# Changing a nanobody against bacterial L-dopachrome isomerase

The target is a bacterial L-dopachrome isomerase. The site spans two helices and nearby loops, mixing hydrophobic side chains with acidic ones.

Target sequence: MPLLTLRTNVPIAEADQIALMAELSHQMASALGKPESYVMVTLEAGRAMMFGGSESPTVLLQLKSLGLGTDQTNGLSELLSALVETNLGIPADRTYIEFSSPERAFWGWNGKTFA

Starting nanobody: QVQLVESGGGVVQPGRSLRLSCAASGFTLSSGGMGWYRQAPGKQRELVASIYRFSPYTNYADSVKGRFTISRDNSKNTMYLQMNSLKPEDTAVYYCAKFTIGPSGGESYYWGQGTQVTVSS

Predicted structure:
Amino acid sequence: MPLLTLRTNVPIAEADQIALMAELSHQMASALGKPESYVMVTLEAGRAMMFGGSESPTVLLQLKSLGLGTDQTNGLSELLSALVETNLGIPADRTYIEFSSPERAFWGWNGKTFA
Amino acid sequence: QVQLVESGGGVVQPGRSLRLSCAASGFTLSSGGMGWYRQAPGKQRELVASIYRFSPYTNYADSVKGRFTISRDNSKNTMYLQMNSLKPEDTAVYYCAKFTIGPSGGESYYWGQGTQVTVSS
Repeated sequence: MPLLTLRTNVPIAEADQIALMAELSHQMASALGKPESYVMVTLEAGRAMMFGGSESPTVLLQLKSLGLGTDQTNGLSELLSALVETNLGIPADRTYIEFSSPERAFWGWNGKTFA
Repeated sequence: QVQLVESGGGVVQPGRSLRLSCAASGFTLSSGGMGWYRQAPGKQRELVASIYRFSPYTNYADSVKGRFTISRDNSKNTMYLQMNSLKPEDTAVYYCAKFTIGPSGGESYYWGQGTQVTVSS
């Protein structure tokens, strides 16, 4: 039930976008202890973005997952920042990550909710 | 096992060129990046150039921009640093590095043993 959204101003060739999404999908399944069959990754490369008044490489990550605890987010922030920096060269201090844990009734799939 | 072996260092006169090679074995290139670092005597190790798996950008320290070029030949599993117009301040031990996700979720580095570059008249 995890959804990871990645938006960056770094241009990424289409074939590399597919490879990056596959890597992120595997990493999120492993880090969250969830079946990869429920993991969704979306990626928006080459977007107009500014952080701190600068168009230098930057990224916004959003991780939404059922049952995500506040005790997990610091470790996930470290993992996600490292993934982006090692794969895209974007510094951790130019990386924002929004975490959320939706109520089960507010997360729909297969014509129902997870309530 | 990851193994990184640098070669191509030596003693050269200012204005000359050297090409460093970093041969890698025992790892996949499925994640992470690679780079060249250098350490002059009494100084901290500094990043010289880096290349990333999914970015078209290569990064260079300001002191080497326009003179040094990083490249990678995946068929030979080898990274290169072409160093042109060498200056005495480029004198250092040069290390290649592979960086990826460590066990704690942060960056982890695999280092070569280093190769000495000495630029003197």

Numbering is sequential along each chain, with no antibody scheme. At the start, CDR2 lay against target V10, P11, D16, A19, L20, P57 and N87–G89. CDR1 met target T86 and N87, and CDR3 followed the target helix from L79 to T86.

All structures and binding outcomes here were computed, not measured. Each design changed the best nanobody so far, called the reference.

## P56→E/G106→R

P56 in CDR2 rested on target P11, while G106 in CDR3 grazed target E78 and A82. What this pair did, basically, was reduce predicted binding. The model could not place the nanobody reliably, so contacts offered no explanation.

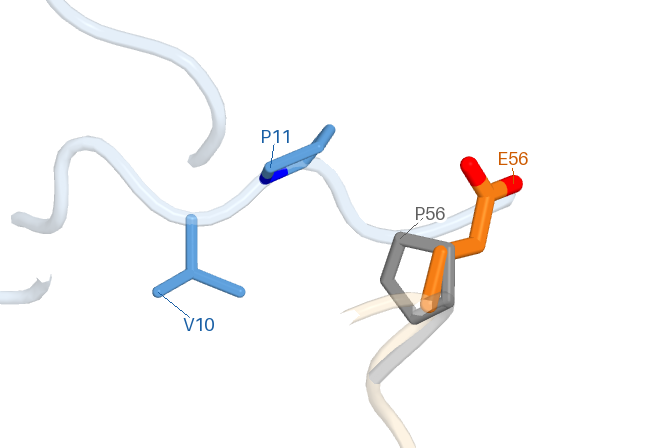
P56→E near target V10 and P11, with the old side chain gray, the new one orange and target residues blue. Only one of the repeated predictions is pictured each time, with dashes for its possible hydrogen bonds; the text follows the consensus of the predictions, so the two can differ.

## S55→R/I101→V/G105→R

S55 in CDR2 touched target L88. In CDR3, I101 covered target A82 and L83, and G105 shared a backbone hydrogen bond with target L79. The variant was predicted to bind far worse. Its placement was uncertain, though two arginines may have been hard to fit where small residues had been.

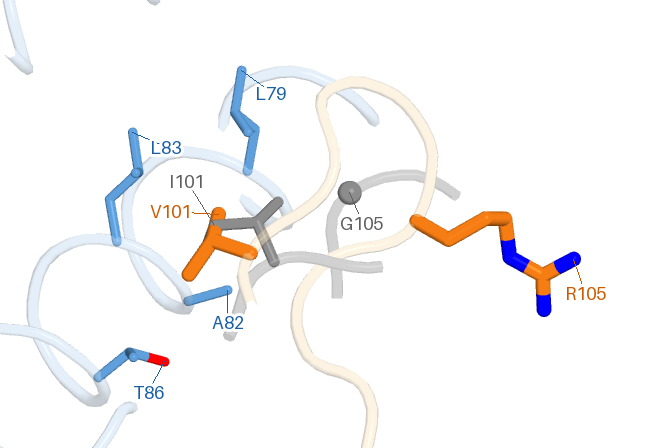
I101→V and G105→R with target L79, A82, L83 and T86.

## G33→S/E107→Q

G33 in CDR1 made a backbone hydrogen bond with target T86. E107 in CDR3 lay against target A82, T86 and the similarly charged E85. The computed effect was strongly favorable, and this became the reference.

S33 hydrogen-bonded to the backbone of target T86, and Q107 stayed against target E85. Relief of charge repulsion plausibly helped, as might the serine's bond, but neither change was tested alone.

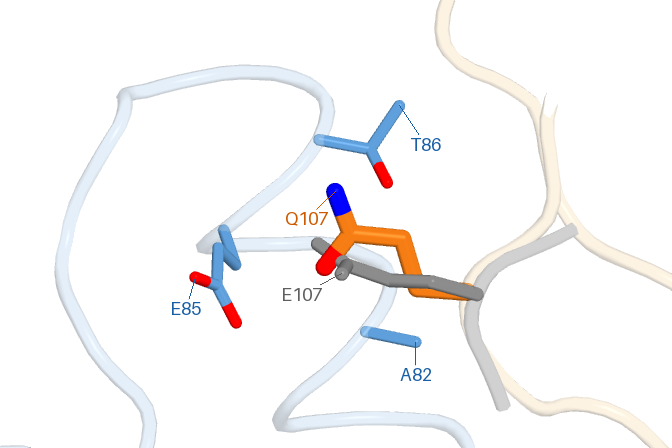
E107→Q beside target A82, E85 and T86.

## S33→G/Q107→I

S33 bonded to target T86, and Q107 leaned on target E85. With these changes, predicted binding weakened.

G33 recovered its backbone bond and I107 covered target A82, E85 and T86, but a salt bridge between binder R53 and target E23 disappeared. Losing the serine or that bridge may have outweighed the added packing.

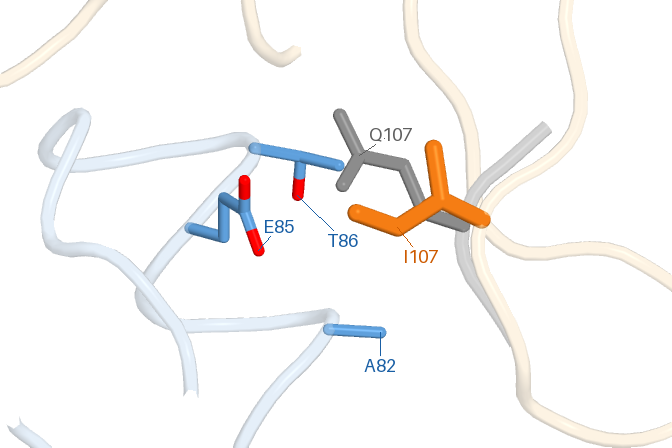
Q107→I beside target A82, E85 and T86.

## S33→V/Y52→F/R53→F

S33 bonded to target T86, Y52 in CDR2 lay across target N87–G89, and R53 paired with target E23. These changes cut predicted binding sharply.

V33 only brushed target T86, F52 kept target L88 and G89, and F53 hardly reached target D16 and N87. Binder Y57 also lost target P11. New hydrogen bonds from binder G32 and S55 apparently could not make up for the losses.

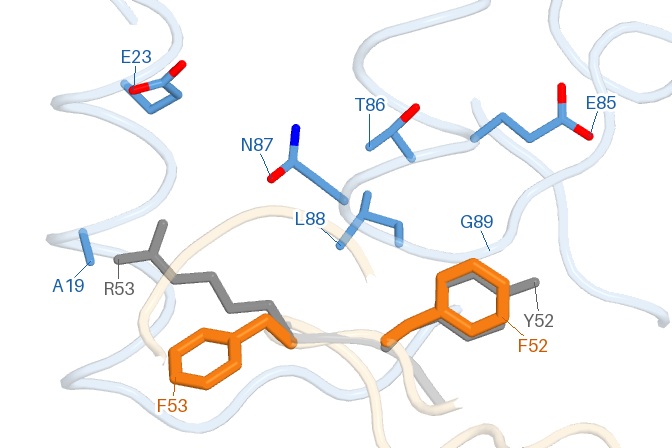
Y52→F and R53→F with target A19, E23 and E85–G89.

## Y52→F/F54→L/G105→K

Y52 covered target N87–G89. F54 nestled among target D16, A19, L20 and N87, bonding backbone to backbone with the last, while G105 skimmed target E78, L79 and A82. This variant bound far worse in the prediction. No dependable arrangement emerged, but leucine may have filled the space between the helices less well than a ring.

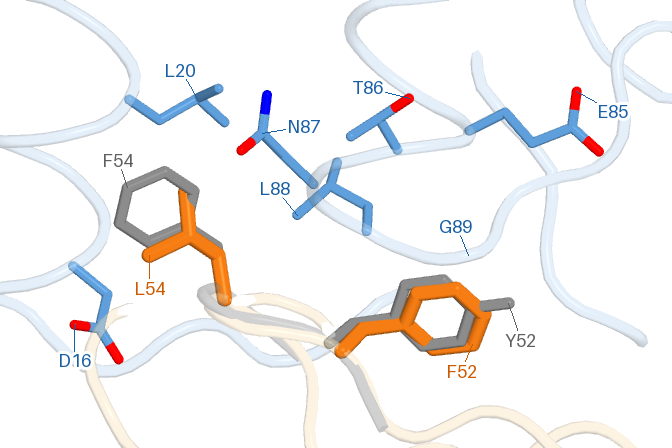
F54→L and Y52→F with target D16, L20 and E85–G89.

## S33→H/Y52→R/S55→F

S33, Y52 and S55 together followed target T86–G89 around the helix end. The predicted effect was strongly unfavorable. The complex was too uncertain to interpret, although crowding from rings at both serine positions was one possibility.

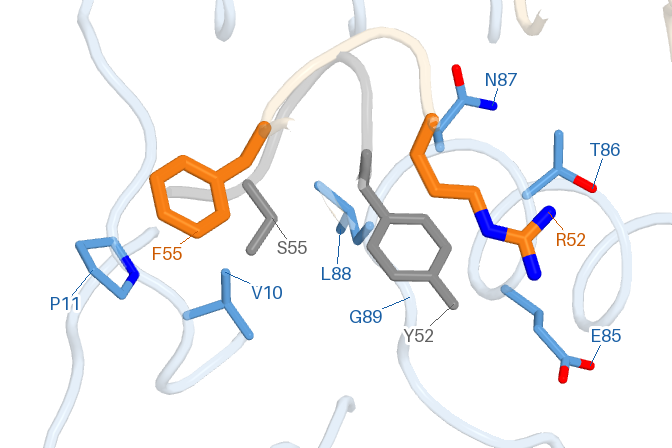
Y52→R and S55→F near target V10, P11 and E85–G89.

## S55→R/Y57→E/G106→R

S55 touched target L88, Y57 lay on target V10, P11 and P57, and G106 grazed target E78 and A82. With these changes, modeled binding fell.

R55 reached target V10 and L88, bonding to the latter's backbone. However, E57 merely brushed target P11, as R106 did target A82. Trading an aromatic ring for a carboxylate on a hydrophobic patch probably contributed.

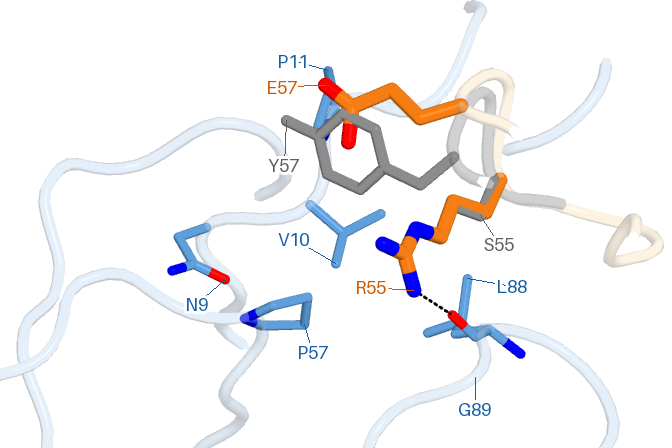
S55→R and Y57→E with target V10, P11, P57 and L88.

## Y52→D/F99→R/I101→Y

Y52 covered target N87–G89, F99 in CDR3 lightly met target T86, and I101 sat on target A82 and L83. What this set did was greatly reduce expected binding. Without a trustworthy structure, the new charges and the extra bulk at binder position 101 remained only suspects.

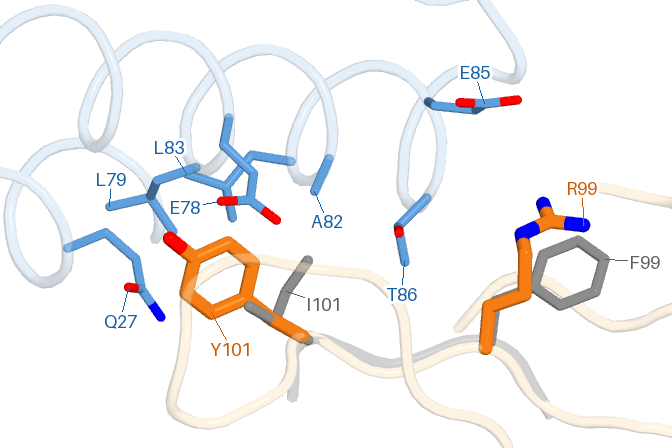
I101→Y and F99→R, overlaid on the reference's pose, near target A82, L83 and T86.

## Y52→Q/G105→I/G106→N

Y52 lay on target N87–G89, and both glycines skimmed the helix around target E78 and A82. The variant was expected to bind far worse. It had no well-defined position, so I can only guess that the lost ring or reduced loop flexibility mattered.

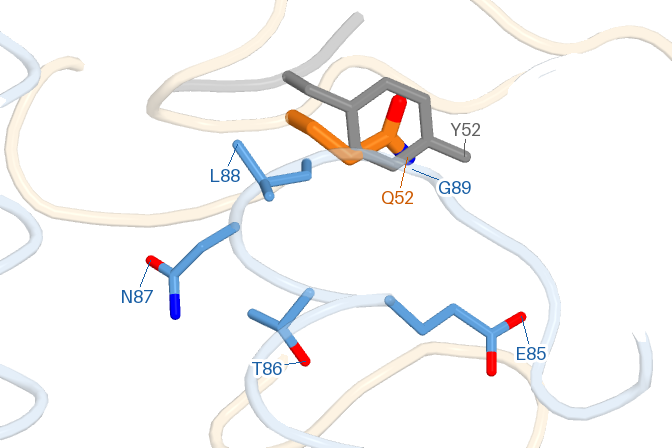
Y52→Q beside target E85–G89.

## I101→V/G106→R/Q107→I

I101 sat on target A82 and L83, G106 grazed target E78 and A82, and Q107 touched target E85. The computed effect was favorable, and all three changes joined S33 in the new reference.

The smaller V101 kept both contacts, R106 formed a salt bridge with target E78, and I107 settled on target T86. The bridge is an attractive explanation, but R106 had also appeared in losing designs, as had V101 and I107. Any benefit probably depended on the accompanying changes.

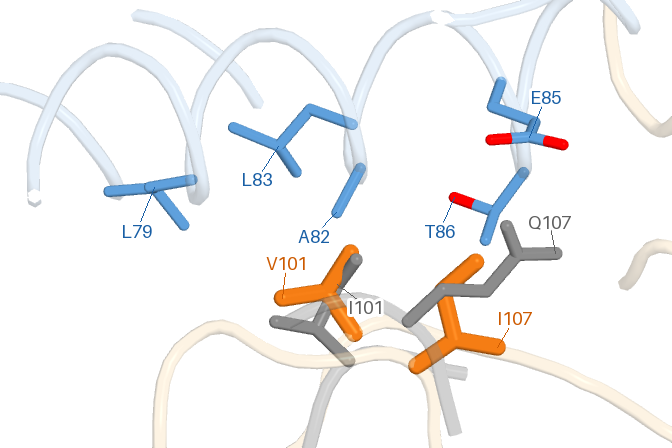
I101→V and Q107→I with target L79, A82, L83, E85 and T86.

## P56→E/I107→Q

P56 rested on target P11, and I107 on target T86. With this pair, predicted binding weakened greatly.

E56 stayed on target P11 and added a backbone hydrogen bond, while Q107 bonded to target T86. Binder Y52, R53 and S55 gained contacts too, but Y57 lost target V10 and P11. Proline may have held CDR2 in a shape that seated the tyrosine.

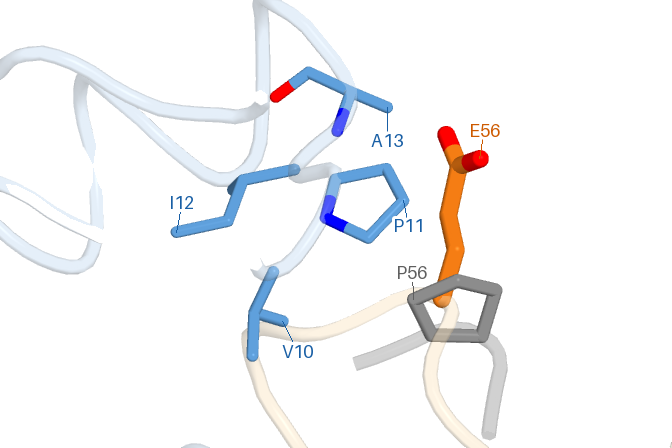
P56→E beside target V10–A13.

## P56→E/G105→R

P56 touched target P11, and G105 skimmed target E78, L79 and A82. Together, the changes lowered predicted binding.

R105 lay against target G75 and L79 and bonded to the G75 backbone, whereas E56 found no lasting partner. Losing the proline plausibly cost more than any gain from arginine.

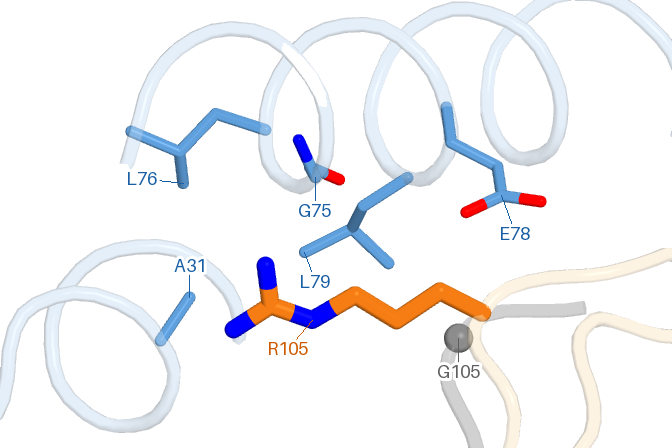
G105→R near target G75, L76, E78 and L79.

## S55→R/G105→R

S55 met target L88, while G105 had only glancing contact with the helix. This variant bound far worse in the model.

R55 touched target V10 and L88 and bonded to the backbones of L88 and G89. R105 again engaged target G75 and L79. Binder Y57, however, lost target V10, P11 and P57, suggesting that R55 displaced it.

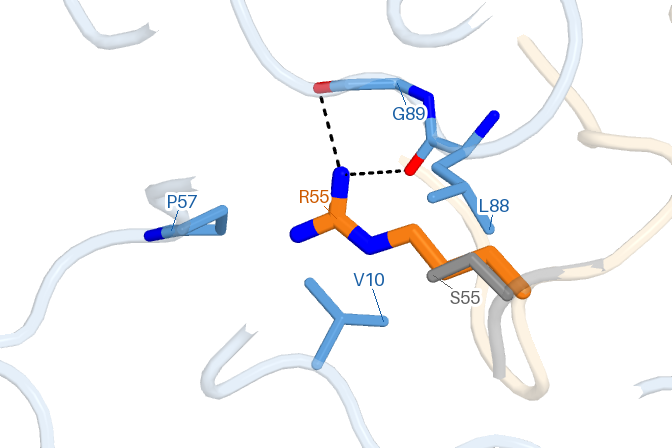
S55→R with target V10, P57, L88 and G89.

## S33→Y/F54→Q

S33 bonded to the backbone of target T86, and F54 sat among target D16, A19, L20 and N87. With these changes, expected binding dropped steeply.

The model settled on no reliable placement, so the new contacts were unknown. Tyrosine may have been too bulky for the serine's spot, and polar glutamine may have been a poor substitute for a ring against target A19 and L20.

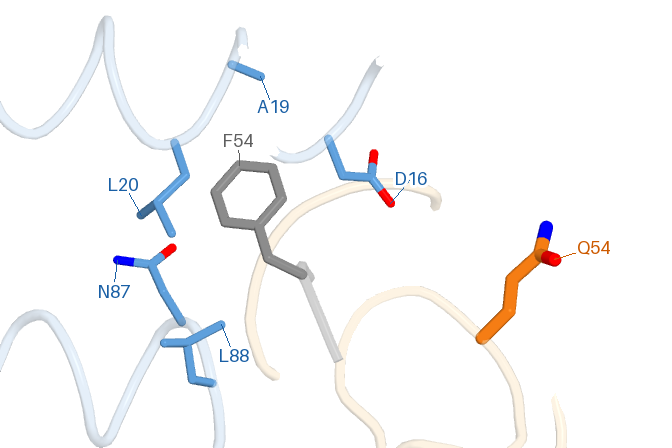
F54→Q, overlaid on the reference's pose, with target D16, A19, L20, N87 and L88.

## S55→R/P56→E

S55 and P56 rested on target L88 and P11, respectively. The predicted effect was strongly unfavorable.

R55 reached target V10 and bonded to the L88 backbone, E56 made no stable contact, and binder Y57 again left its patch. That repetition supported the idea that R55 competed with the tyrosine for space.

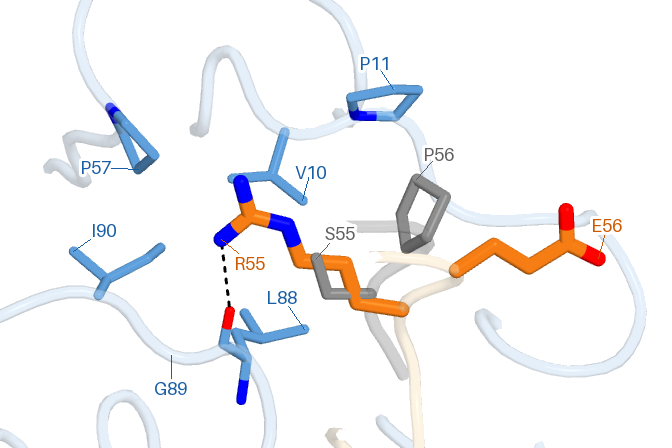
S55→R and P56→E near target V10, P11, P57 and L88.

## What this target wants

The best design carried G33→S/I101→V/G106→R/E107→I. It was predicted to bind far better than the start, with moderate confidence in its interface.

Best sequence: QVQLVESGGGVVQPGRSLRLSCAASGFTLSSGSMGWYRQAPGKQRELVASIYRFSPYTNYADSVKGRFTISRDNSKNTMYLQMNSLKPEDTAVYYCAKFTVGPSGRISYYWGQGTQVTVSS

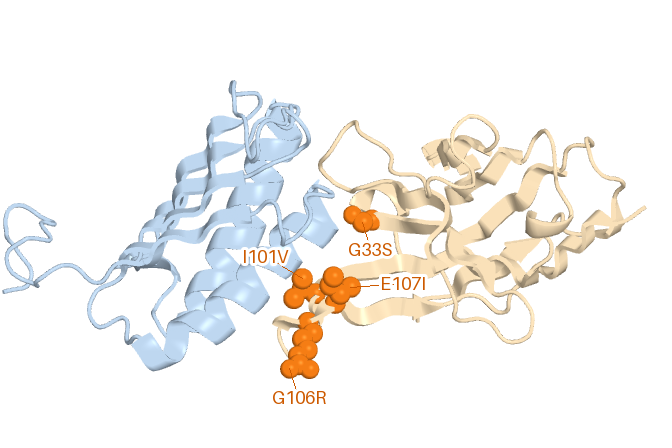
The whole final complex, with the target pale blue, the binder pale orange and side chains changed from the start as orange spheres.

The predictions favored keeping the binder's CDR2 aromatics: Y52 on target L88 and G89, F54 between the helices, and Y57 on target V10, P11 and P57. Small S55 and rigid P56 probably supported that arrangement. In CDR1, they favored a small hydrogen-bonding serine at position 33, facing target T86.

In CDR3, the preferred combination put hydrophobic F99, V101 and I107 along target A82, L83 and T86, kept G105, and set positive R106 against target E78.

Because changes always came in groups, these individual preferences are inferences. The predictions argued against an acid at binder position 56 or 107, bulk at 33, 55 or 105, and gaining hydrogen bonds at the expense of Y57's packing.